Target: Bacterial Ig-like domain-containing protein, from Chloroflexota: MTFNLALDFEGIGDESVVRSDTVLLRGRTAPDAIVSVNGVIIPVQADGTFELTLALDPGPNLIEIVASDLDGNSVSSSLAIISIPEDSP

Starting Fv, VH then VL, each numbered sequentially along its own chain: VH: EVHLQQSGPELVKPGASVKMSCKTSGYTFINDEMHWMKQSHGKSLEWIGGIQVLTGKTTYNQKFKVRATLTVGRSSSTAYMDLRSLTSEDSAVYYCVRDSVFYGYPMDVWGAGTTVTVSS VL: DIVLTQSPGSLTVSLGQRATISCRASESVRILRFSLMHWYQQKPGQSPKLLIYRASNLAFGIPARFNGSGSGTDFALTINPVEADDVATYFCQQDLKLPLTFGGGTKLEIK

Co-folded model of the target and the binder:
């Protein structure tokens, strides 16, 4: 049997189009996992939840999320988020 | 399942203001936006403005910017539109519409509309 | 403002036939590989209902007889075969640039 390390997102997904220069990345993984976003480790709560406010450039933004557990298992997700800021001339 | 409940019809005189509401029942995502549309009888739709649910940040169609104010009450899950200085041209059905980022498709949930009649 | 021009303004077809509705944008509504053009159905006395998003993707619960095509500035909604339930007005809508804009609508009738 292969372990499936959870990595789930709330309120944002791949190929999302937003009209803001920021977005809230919120997700859930295993409680003891370590999460990185574009190579930067972020806090994970005891229940496995995490969140990060991301600044977005206009146009496409590629967000790489990796969750790893203490046994060396990992799962990754790649999200492309398109930002069209509200005051595009 | 998400449902948008809009406030009831308004009959007002020229020069008055109306404040209409749009209550969300069901799950709302933190990055969602609420938009307001005007539809005069037998016509197409016209975008008034939008508001980001989490931050309250607004955008407006220039045609409405002076007369329209969008707000959101997060604790009540209710979006509001205040439309001022009404004329007979403002008689229309006004829709609130959710734009869901999470499911990747826009304008997927519409309220039933609020009919505003401005009597001259 | 991006102006959306729909044609025809009205369309009468027989049950079981193909209906095609055109929408032309005054400037491109494309960003990368996405065309931010959407189609709505509005039956009399009802609010609009999303049919097609990003030019060619069926919204949840929409039957496969609805098909969207096109990119950039020229878009089409095809209904094949047309059923009685399809009597409605159809609108295209873009959300690449503010203000968000709609086409003038196409009324579909069954003869």
């Amino acid at each position: 049997m292969t372990f499936n390390l959870a990595l789930d997102f709330e309120g944002i997904g791949d190929e999302s189009v937003v009209r803001s220069d920021t977005v809230l990345l919120r997700g859930r993984t295993a409680p003891d996992a370590i999460v990185s976003v574009n190579g930067v480790i972020i806090p994970v709560q005891a229940d496995g939840t995490f969140e990060l406010t991301l600044a977005l450039d206009p146009g496409p933004n590629l967000i790489e999320i990796v969750a790893s557990d203490l046994d060396g298992n990992s799962v990754s997700s790649s999200l492309a988020i398109i930002s069209i800021p509200e005051d595009s001339p | 399942e998400v449902h948008l409940q809009q406030s009831g019809p308004e009959l007002v005189k020229p020069g008055a203001s109306v404040k209409m509401s749009c209550k969300t029942s069901g799950y709302t995502f933190i990055n969602d936006e609420m938009h307001w549309m005007k539809q005069s009888h037998g016509k197409s739709l016209e975008w008034i403005g939008g508001i980001q649910v989490l931050t309250g940040k607004t955008t407006y169609n220039q045609k409405f910017k002076v007369r329209a104010t969008l707000t959101v009450g997060r604790s009540s899950s209710t979006a509001y539109m205040d439309l001022r200085s009404l004329t007979s041209e403002d008689s229309a059905v006004y829709y609130c519409v959710r734009d869901s980022v999470f499911y990747g498709y826009p304008m997927d949930v519409w309220g039933a509309g609020t009919t505003v009649t401005v009597s001259s | 403002d991006i102006v959306l021009t729909q044609s025809p303004g009205s369309l009468t077809v027989s049950l079981g036939q193909r209906a095609t509705i055109s929408c032309r944008a005054s400037e491109s509504v494309r960003i990368l590989r996405f065309s931010l053009m959407h189609w709505y159905q509005q039956k009399p006395g009802q609010s609009p209902k999303l049919l097609i998003y990003r030019a060619s993707n069926l919204a949840f619960g929409i039957p496969a007889r609805f098909n969207g095509s096109g990119s950039g500035t020229d878009f089409a909604l095809t209904i094949n075969p047309v059923e009685a339930d399809d009597v409605a007005t159809y609108f295209c809508q873009q959300d690449l640039k503010l203000p968000l804009t709609f086409g003038g609508g196409t009324k579909l009738e069954i003869k």

The structures and the binding outcomes described here are all computed, not measured, so experiments might show something different.

## Trial 1: VH Y103P

Tyr103 sits in CDR-H3, the VH loop that lies near the target's Asp14–Ser16 stretch. In the starting design its large aromatic side chain made no lasting contact with the target. The substitution replaced it with proline, which is smaller and has a rigid ring.

The Y103P form of the binder was predicted to grip the target more tightly than the starting design, and it became the template.

In the model, Pro103 packed against the target's Ser16, and the backbone of VL Leu96 gained an H-bond to the target's Arg19. A compact, rigid residue may simply suit this part of the loop better than a bulky one.

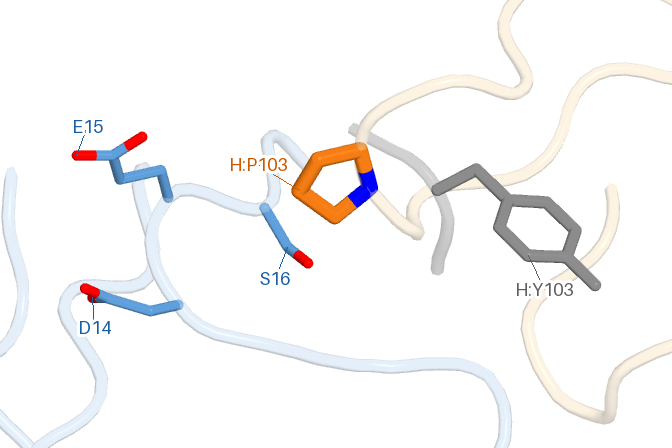
Close-up of VH Y103P, with the old side chain in gray, the new one in orange and target residues Asp14, Glu15 and Ser16 in blue. These views use one predicted model apiece and draw its polar contacts as dashes; only those that persist from model to model count as bonds in the text.

## Trial 2: VH T59N

Thr59 is in CDR-H2, where it packed against the target's Glu86. Asparagine is slightly larger and carries a polar amide.

Computed scoring of T59N against the target placed it about level with the running best, so the template stayed as it was.

Asn59 exchanged the packing for an H-bond to Glu86, and VH Ile30 picked up contacts with the target's Glu10 and Gly11. These gains did not translate into a predicted improvement, and the contacts alone don't say why.

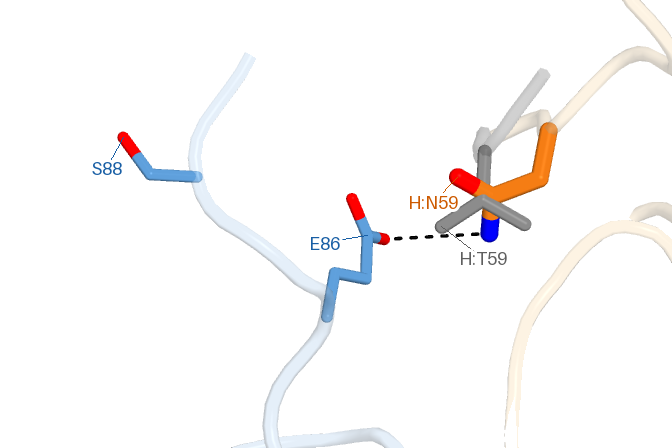
Close-up of VH T59N beside target residues Glu86 and Ser88.

## Trial 3: VH P103S

This variant returned to position 103, where the template's Pro103 packed on the target's Ser16. Serine is small like proline, but it is polar and lacks the ring.

Binding strength for the P103S variant was predicted to be far lower than for the running best, and the template was kept.

The model did not settle on a trustworthy arrangement for the complex, so there are no new contacts to compare. One plausible reason is that serine gives up both the nonpolar surface and the stiffness of proline.

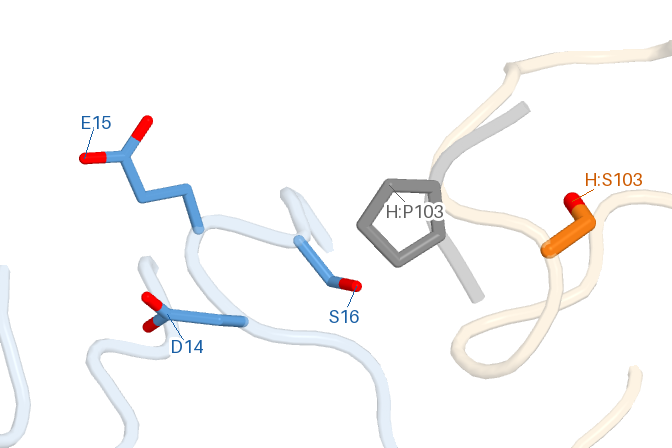
Close-up of VH P103S near target residues Asp14, Glu15 and Ser16.

## Trial 4: VH N31K

Asn31 lies in CDR-H1. Its side chain made an H-bond to the backbone of the target's Leu24 and packed on Val23. Lysine is longer and positively charged.

Where N31K was made, the binder's predicted affinity slipped a long way, and the variant was dropped.

Again no reliable pose emerged. A long, charged side chain probably cannot take the place of a short, neutral amide in this spot.

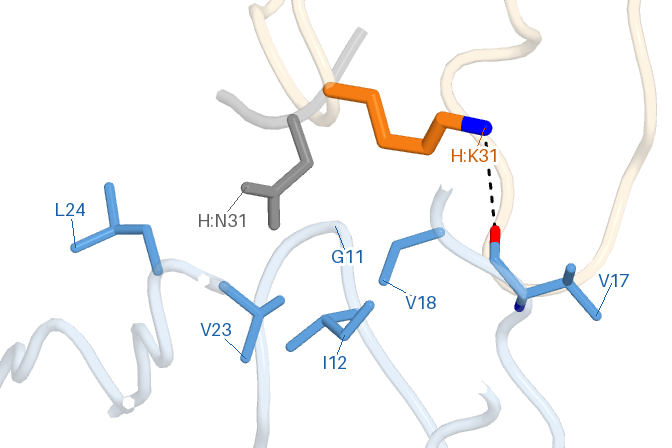
Close-up of VH N31K among target residues Gly11, Ile12, Val17, Val18, Val23 and Leu24.

## Trial 5: VH F102W

Phe102, next to Pro103 in CDR-H3, packed on the target's Gly11, Ile12 and Gly13. Tryptophan keeps the aromatic character but is larger.

By prediction, F102W probably left the binder holding the target about as tightly as before, so the template did not change.

Trp102 reached across Phe9, Glu10, Gly11 and Ile12 of the target, but the contact between VH Thr59 and Glu86 disappeared. The extra reach of the larger ring may have been offset by that loss.

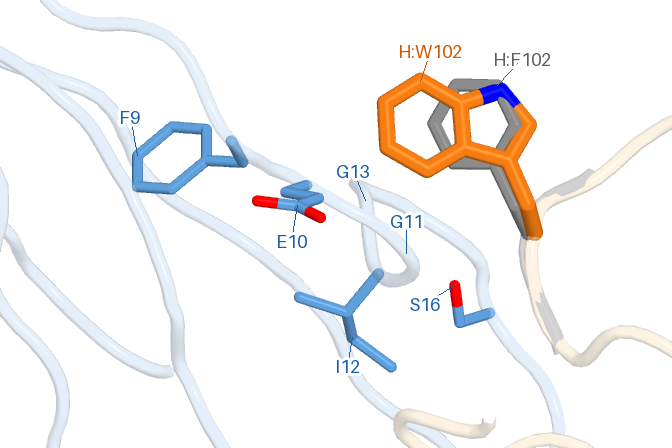
Close-up of VH F102W with target residues Phe9, Glu10, Gly11, Ile12, Gly13 and Ser16.

## Trial 6: VH V101A with VL D95E/L96P

Three substitutions were made together. VH Val101, in CDR-H3, packed on the target's Ile12 and Val18, and its backbone made an H-bond to Ser16. In CDR-L3, VL Asp95 and VL Leu96 each made a backbone H-bond to the target's Arg19.

The V101A/D95E/L96P form of the binder was predicted to grip the target about as tightly as the template, which was retained.

Ala101 kept its backbone H-bond but lost the packing, as expected for a smaller side chain. Glu95 kept its backbone H-bond too, while Pro96 lost its own and only grazed Arg19 and Ile84. The contacts don't explain why the prediction held steady, and the three effects can't be separated.

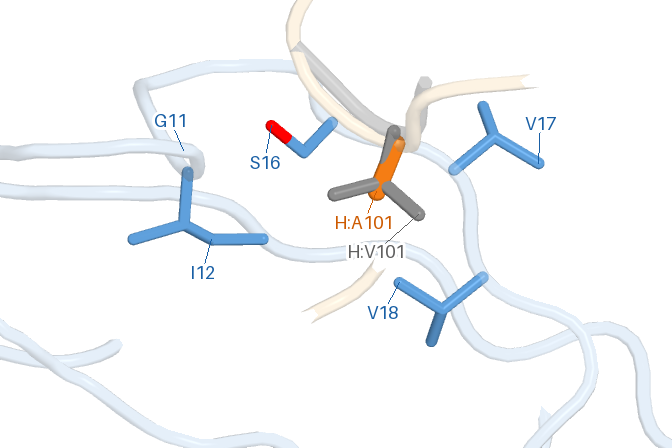
Close-up of VH V101A near target residues Gly11, Ile12, Ser16, Val17 and Val18.

## Trial 7: VH F102L

Position 102 was varied again, starting from the same Phe102 that packed on the target's Gly11, Ile12 and Gly13. Leucine is nonpolar like phenylalanine, but smaller and not aromatic.

Computed scoring of F102L against the target placed it above the running best, and this variant became the new template.

Leu102 still packed on Gly11 and Ile12, though no longer on Gly13, and neighboring Pro103 now also touched the target's Glu15. It seems that a modest nonpolar side chain is enough here, and a smaller one may leave Pro103 freer to settle.

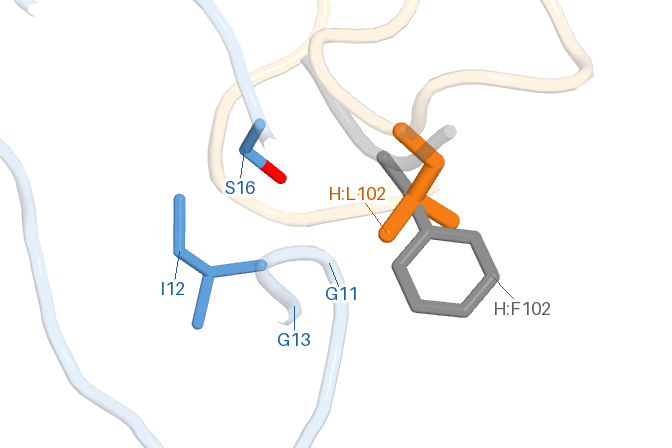
Close-up of VH F102L with target residues Gly11, Ile12, Gly13 and Ser16.

## Trial 8: VH P103V

In the new template, Pro103 packed on the target's Glu15 and Ser16. Valine is similar in size and also nonpolar, but has no ring tying its side chain to the backbone.

Binding strength for the P103V variant was predicted to be far lower than for the running best, so it was not carried forward.

The modeled complex was too uncertain to read contacts from. Since valine is nonpolar too, greasiness alone does not seem to be what matters at 103; proline's rigidity is a likelier factor.

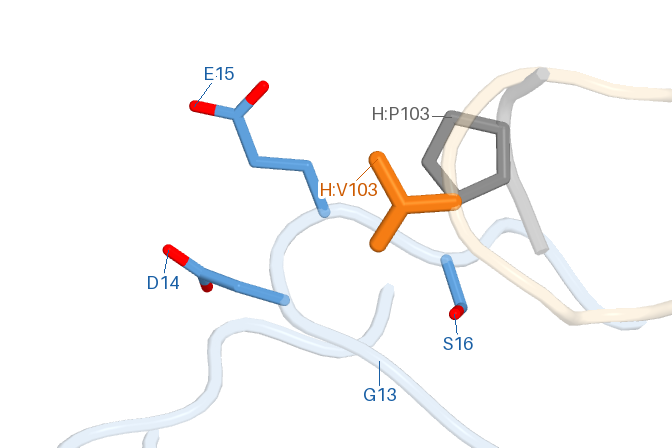
Close-up of VH P103V near target residues Gly13, Asp14, Glu15 and Ser16.

## Trial 9: VH N31D

The side chain of Asn31 now made H-bonds to the backbone of both Gly11 and Leu24 on the target, and packed on Val23. Aspartate has nearly the same size and shape but carries a negative charge.

Where N31D was made, the binder's predicted affinity slipped severely, and the template stood.

No dependable pose was found. With size almost unchanged, the added charge is the likeliest culprit, which also fits the lysine result at this position.

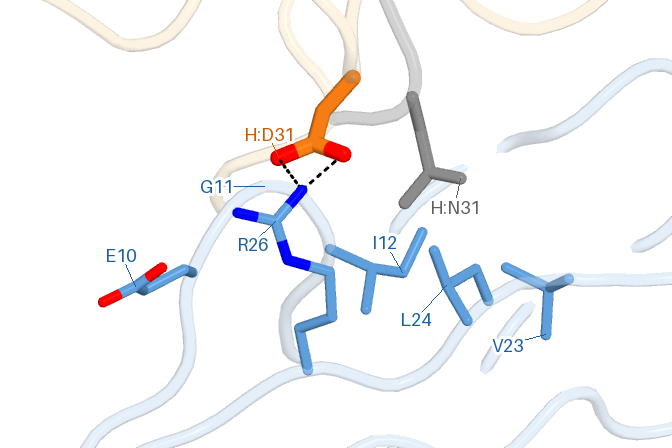
Close-up of VH N31D with target residues Glu10, Gly11, Ile12, Val23, Leu24 and Arg26.

## Trial 10: VH T59N

This was the substitution from trial 2, now made on a template carrying Leu102. Here Thr59 made only slight contact with the target's Glu86.

By prediction, T59N probably left the binder holding the target more tightly, and it became the template.

The Asn59 side chain made an H-bond to the backbone of the target's Arg19 and packed on Glu86. Nearby, the VH Glu33 side chain also made an H-bond to Arg19's backbone and packed on that residue, while VH Lys57 made an H-bond to Thr22. Asparagine's polar amide probably helped, but the level result in trial 2 shows that the benefit depends on the surrounding design.

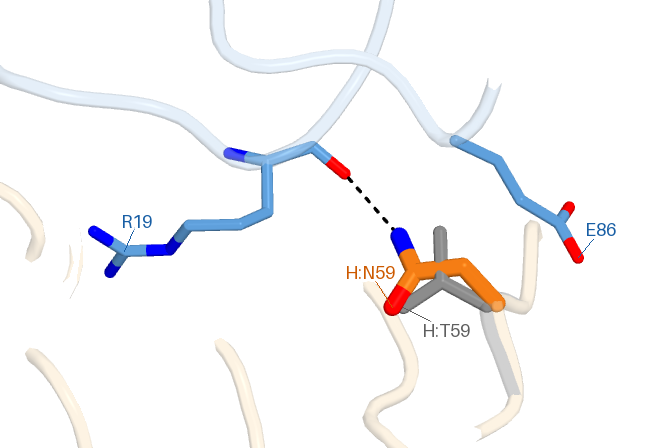
Close-up of VH T59N, the old binder laid onto the new pose, with target residues Arg19 and Glu86.

## Trial 11: VL R54N

VL Arg54, in CDR-L2, used its side chain for both an H-bond to the backbone of the target's Glu15 and a salt bridge with that residue. Asparagine is shorter and uncharged.

The R54N form of the binder was predicted to grip the target far less tightly, and it was set aside.

Asn54 held no lasting contact with the target. VL Ile31 also lost its packing on Pro60, and VL Phe34 its packing on Ile82. The likely reason is charge: a neutral residue cannot form a salt bridge with Glu15.

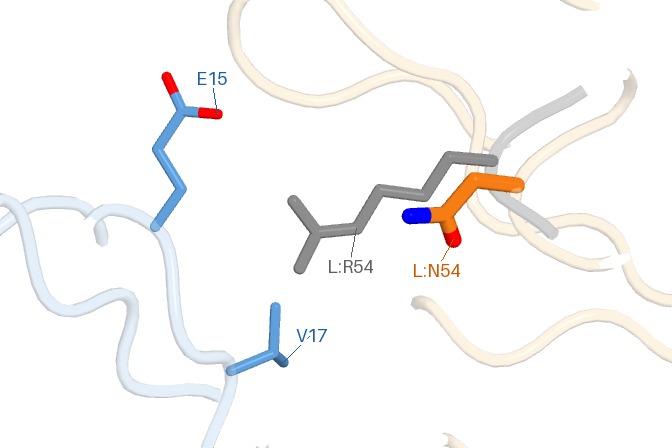
Close-up of VL R54N with target residues Glu15 and Val17.

## Trial 12: VH E33D/L102F/P103L

Glu33, in CDR-H1, packed on the target's Arg19, formed a salt bridge with it and made a side-chain H-bond to its backbone. Leu102 packed on Gly11 and Ile12, and Pro103 on Glu15. All three were replaced at once.

Computed scoring of E33D/L102F/P103L placed it far below the running best, and the template was unchanged.

No convincing pose was available. The loss can't be assigned to one substitution, although replacing Pro103 alone had already been predicted to be costly twice.

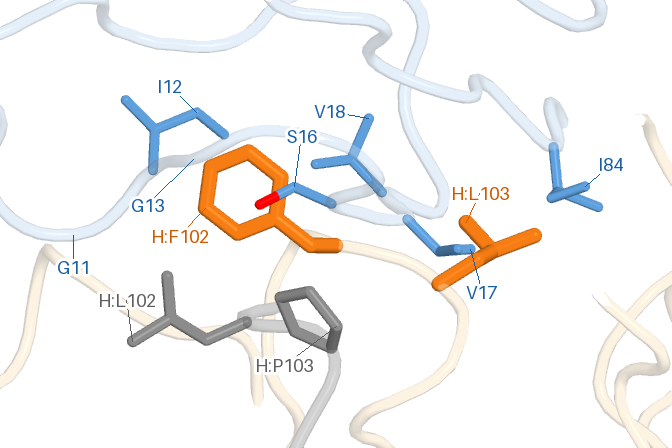
Close-up of VH L102F/P103L, laid onto the earlier design's pose, with target residues Gly11, Ile12, Gly13, Ser16, Val17, Val18 and Ile84.

## Trial 13: VH V53L/N59V with VL L98H

VH Val53, in CDR-H2, had no steady contact with the target. VH Asn59 made its H-bond to Arg19's backbone and packed on Glu86. VL Leu98, in CDR-L3, packed on Arg19, Ile84 and Glu86.

Binding strength for the V53L/N59V/L98H variant was predicted to be higher than for the running best, and it became the template.

Leu53 still made no steady contact. Val59 packed on the target's Arg19, Pro85 and Glu86, and His98 made an H-bond to Arg19 while packing on Ile84. Backbone H-bonds also appeared from VH Tyr60 to Glu86 and from VL Asp95 to Arg19. In exchange, VH Glu33 and VH Asp99 lost salt bridges with Arg19, and VH Lys57 lost its H-bond to Thr22. Nonpolar valine against Pro85 may have helped, but the three contributions remain tangled.

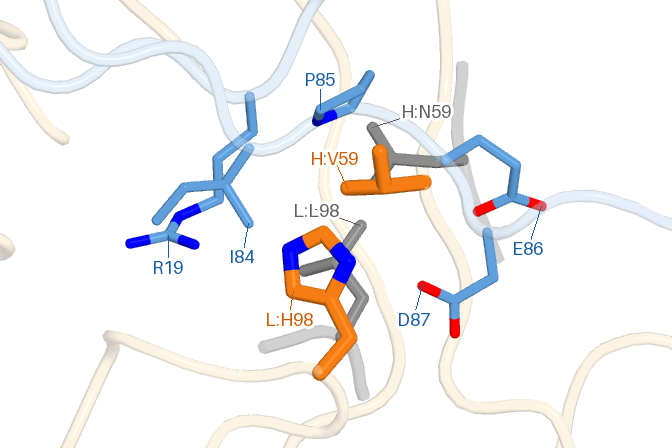
Close-up of VL L98H and VH N59V with target residues Arg19, Ile84, Pro85, Glu86 and Asp87.

## Trial 14: VH F29M with VL D95E/L100I

VH Phe29, in CDR-H1, packed on the target's Gly11. VL Asp95 held Arg19 through a backbone H-bond, packing and a salt bridge, and VL Leu100 touched Arg19 only lightly.

Where F29M/D95E/L100I was made, the binder's predicted affinity slipped badly, and the template was kept.

Met29 still packed on Gly11, but Glu95 only skimmed Arg19 and Ile100 held nothing. VH Glu33 lost its hold on Arg19, and VH Gln52 its H-bond to Ser20. New packing by VH Tyr27 on Glu10, and by VH Val101 on Ile12 and Ser16, did not compensate. The weakened hold on Arg19 is a likely cause, though no single substitution can be blamed.

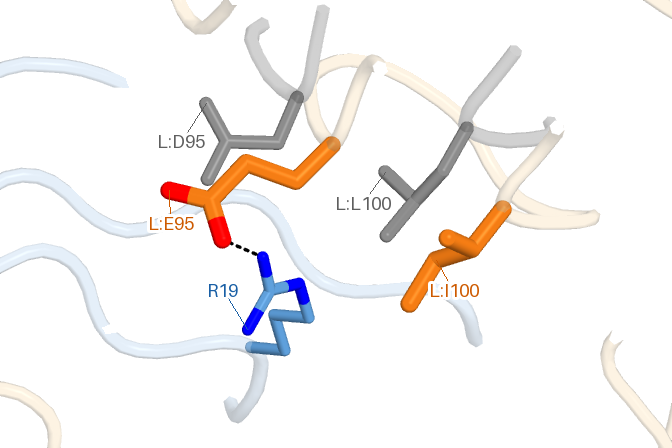
Close-up of VL D95E/L100I with target residue Arg19.

## Trial 15: VH H35K/T58N/V59I

His35, in CDR-H1, lightly touched the target's Arg19, and Thr58, in CDR-H2, lightly touched Glu86. Val59 packed on Arg19, Pro85 and Glu86.

By prediction, H35K/T58N/V59I probably left the binder holding the target far less tightly, so it was not adopted.

Lys35 placed a positive charge close to the positive Arg19, Asn58 lost its contact, and Ile59 made only light ones. The side-chain H-bonds from VH Glu33 to Arg19's backbone and from VH Gln52 to Ser20 and to Thr22's backbone were lost too. Repulsion between like charges may have contributed, but the trio can't be untangled.

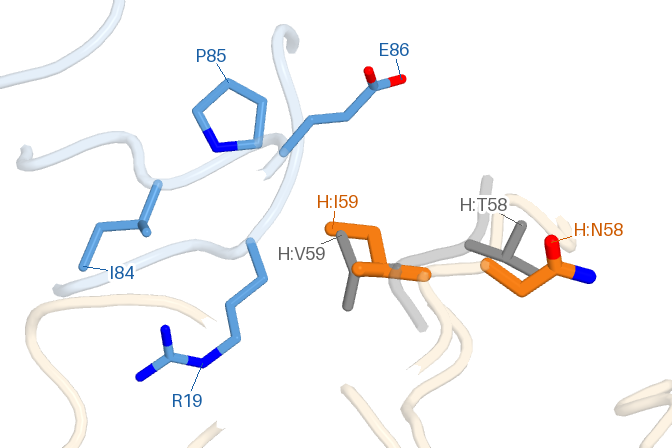
Close-up of VH V59I/T58N with target residues Arg19, Ile84, Pro85 and Glu86.

## The best design

The overall best was the trial 13 variant, predicted to bind far more tightly than the starting design. It differs by V53L, T59V, F102L and Y103P in VH, and L98H in VL.

Final Fv, VH then VL: VH: EVHLQQSGPELVKPGASVKMSCKTSGYTFINDEMHWMKQSHGKSLEWIGGIQLLTGKTVYNQKFKVRATLTVGRSSSTAYMDLRSLTSEDSAVYYCVRDSVLPGYPMDVWGAGTTVTVSS VL: DIVLTQSPGSLTVSLGQRATISCRASESVRILRFSLMHWYQQKPGQSPKLLIYRASNLAFGIPARFNGSGSGTDFALTINPVEADDVATYFCQQDLKHPLTFGGGTKLEIK

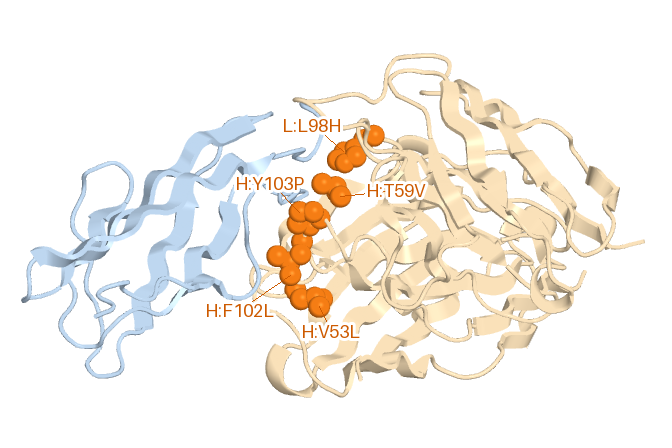
The whole final complex, with the target in pale blue, the binder in pale orange and the side chains that differ from the start as orange spheres.

## What this target wants from a binder

The predictions favor a short, neutral amide at VH 31, facing Gly11, Val23 and Leu24: both charged replacements were predicted to be far worse. At VH 103, beside Glu15 and Ser16, they favor proline. Tyrosine scored lower, serine and valine far lower, and leucine failed in a combination. At VH 102, leucine suits Gly11 and Ile12 better than phenylalanine, and tryptophan offered no gain over phenylalanine.

Acidic Glu15 favors a positive partner, and VL Arg54 should stay. VL Arg33 also forms a salt bridge with it in the final model.

Arg19 is a second anchor, held by VH Glu33, VL Asp95 and VL His98. Shortening Glu33 or lengthening Asp95 is risky but unproven: each was part of a far weaker combination, yet D95E also appeared in one that stayed level. Adding positive charge near Arg19, as H35K did, is best avoided, with the same caution.

At VH 59, near Arg19, Pro85 and Glu86, the best design carries a compact nonpolar valine. Asparagine helped on one template and not on another, and both valine and isoleucine were tested only alongside other changes, so this preference is the least certain.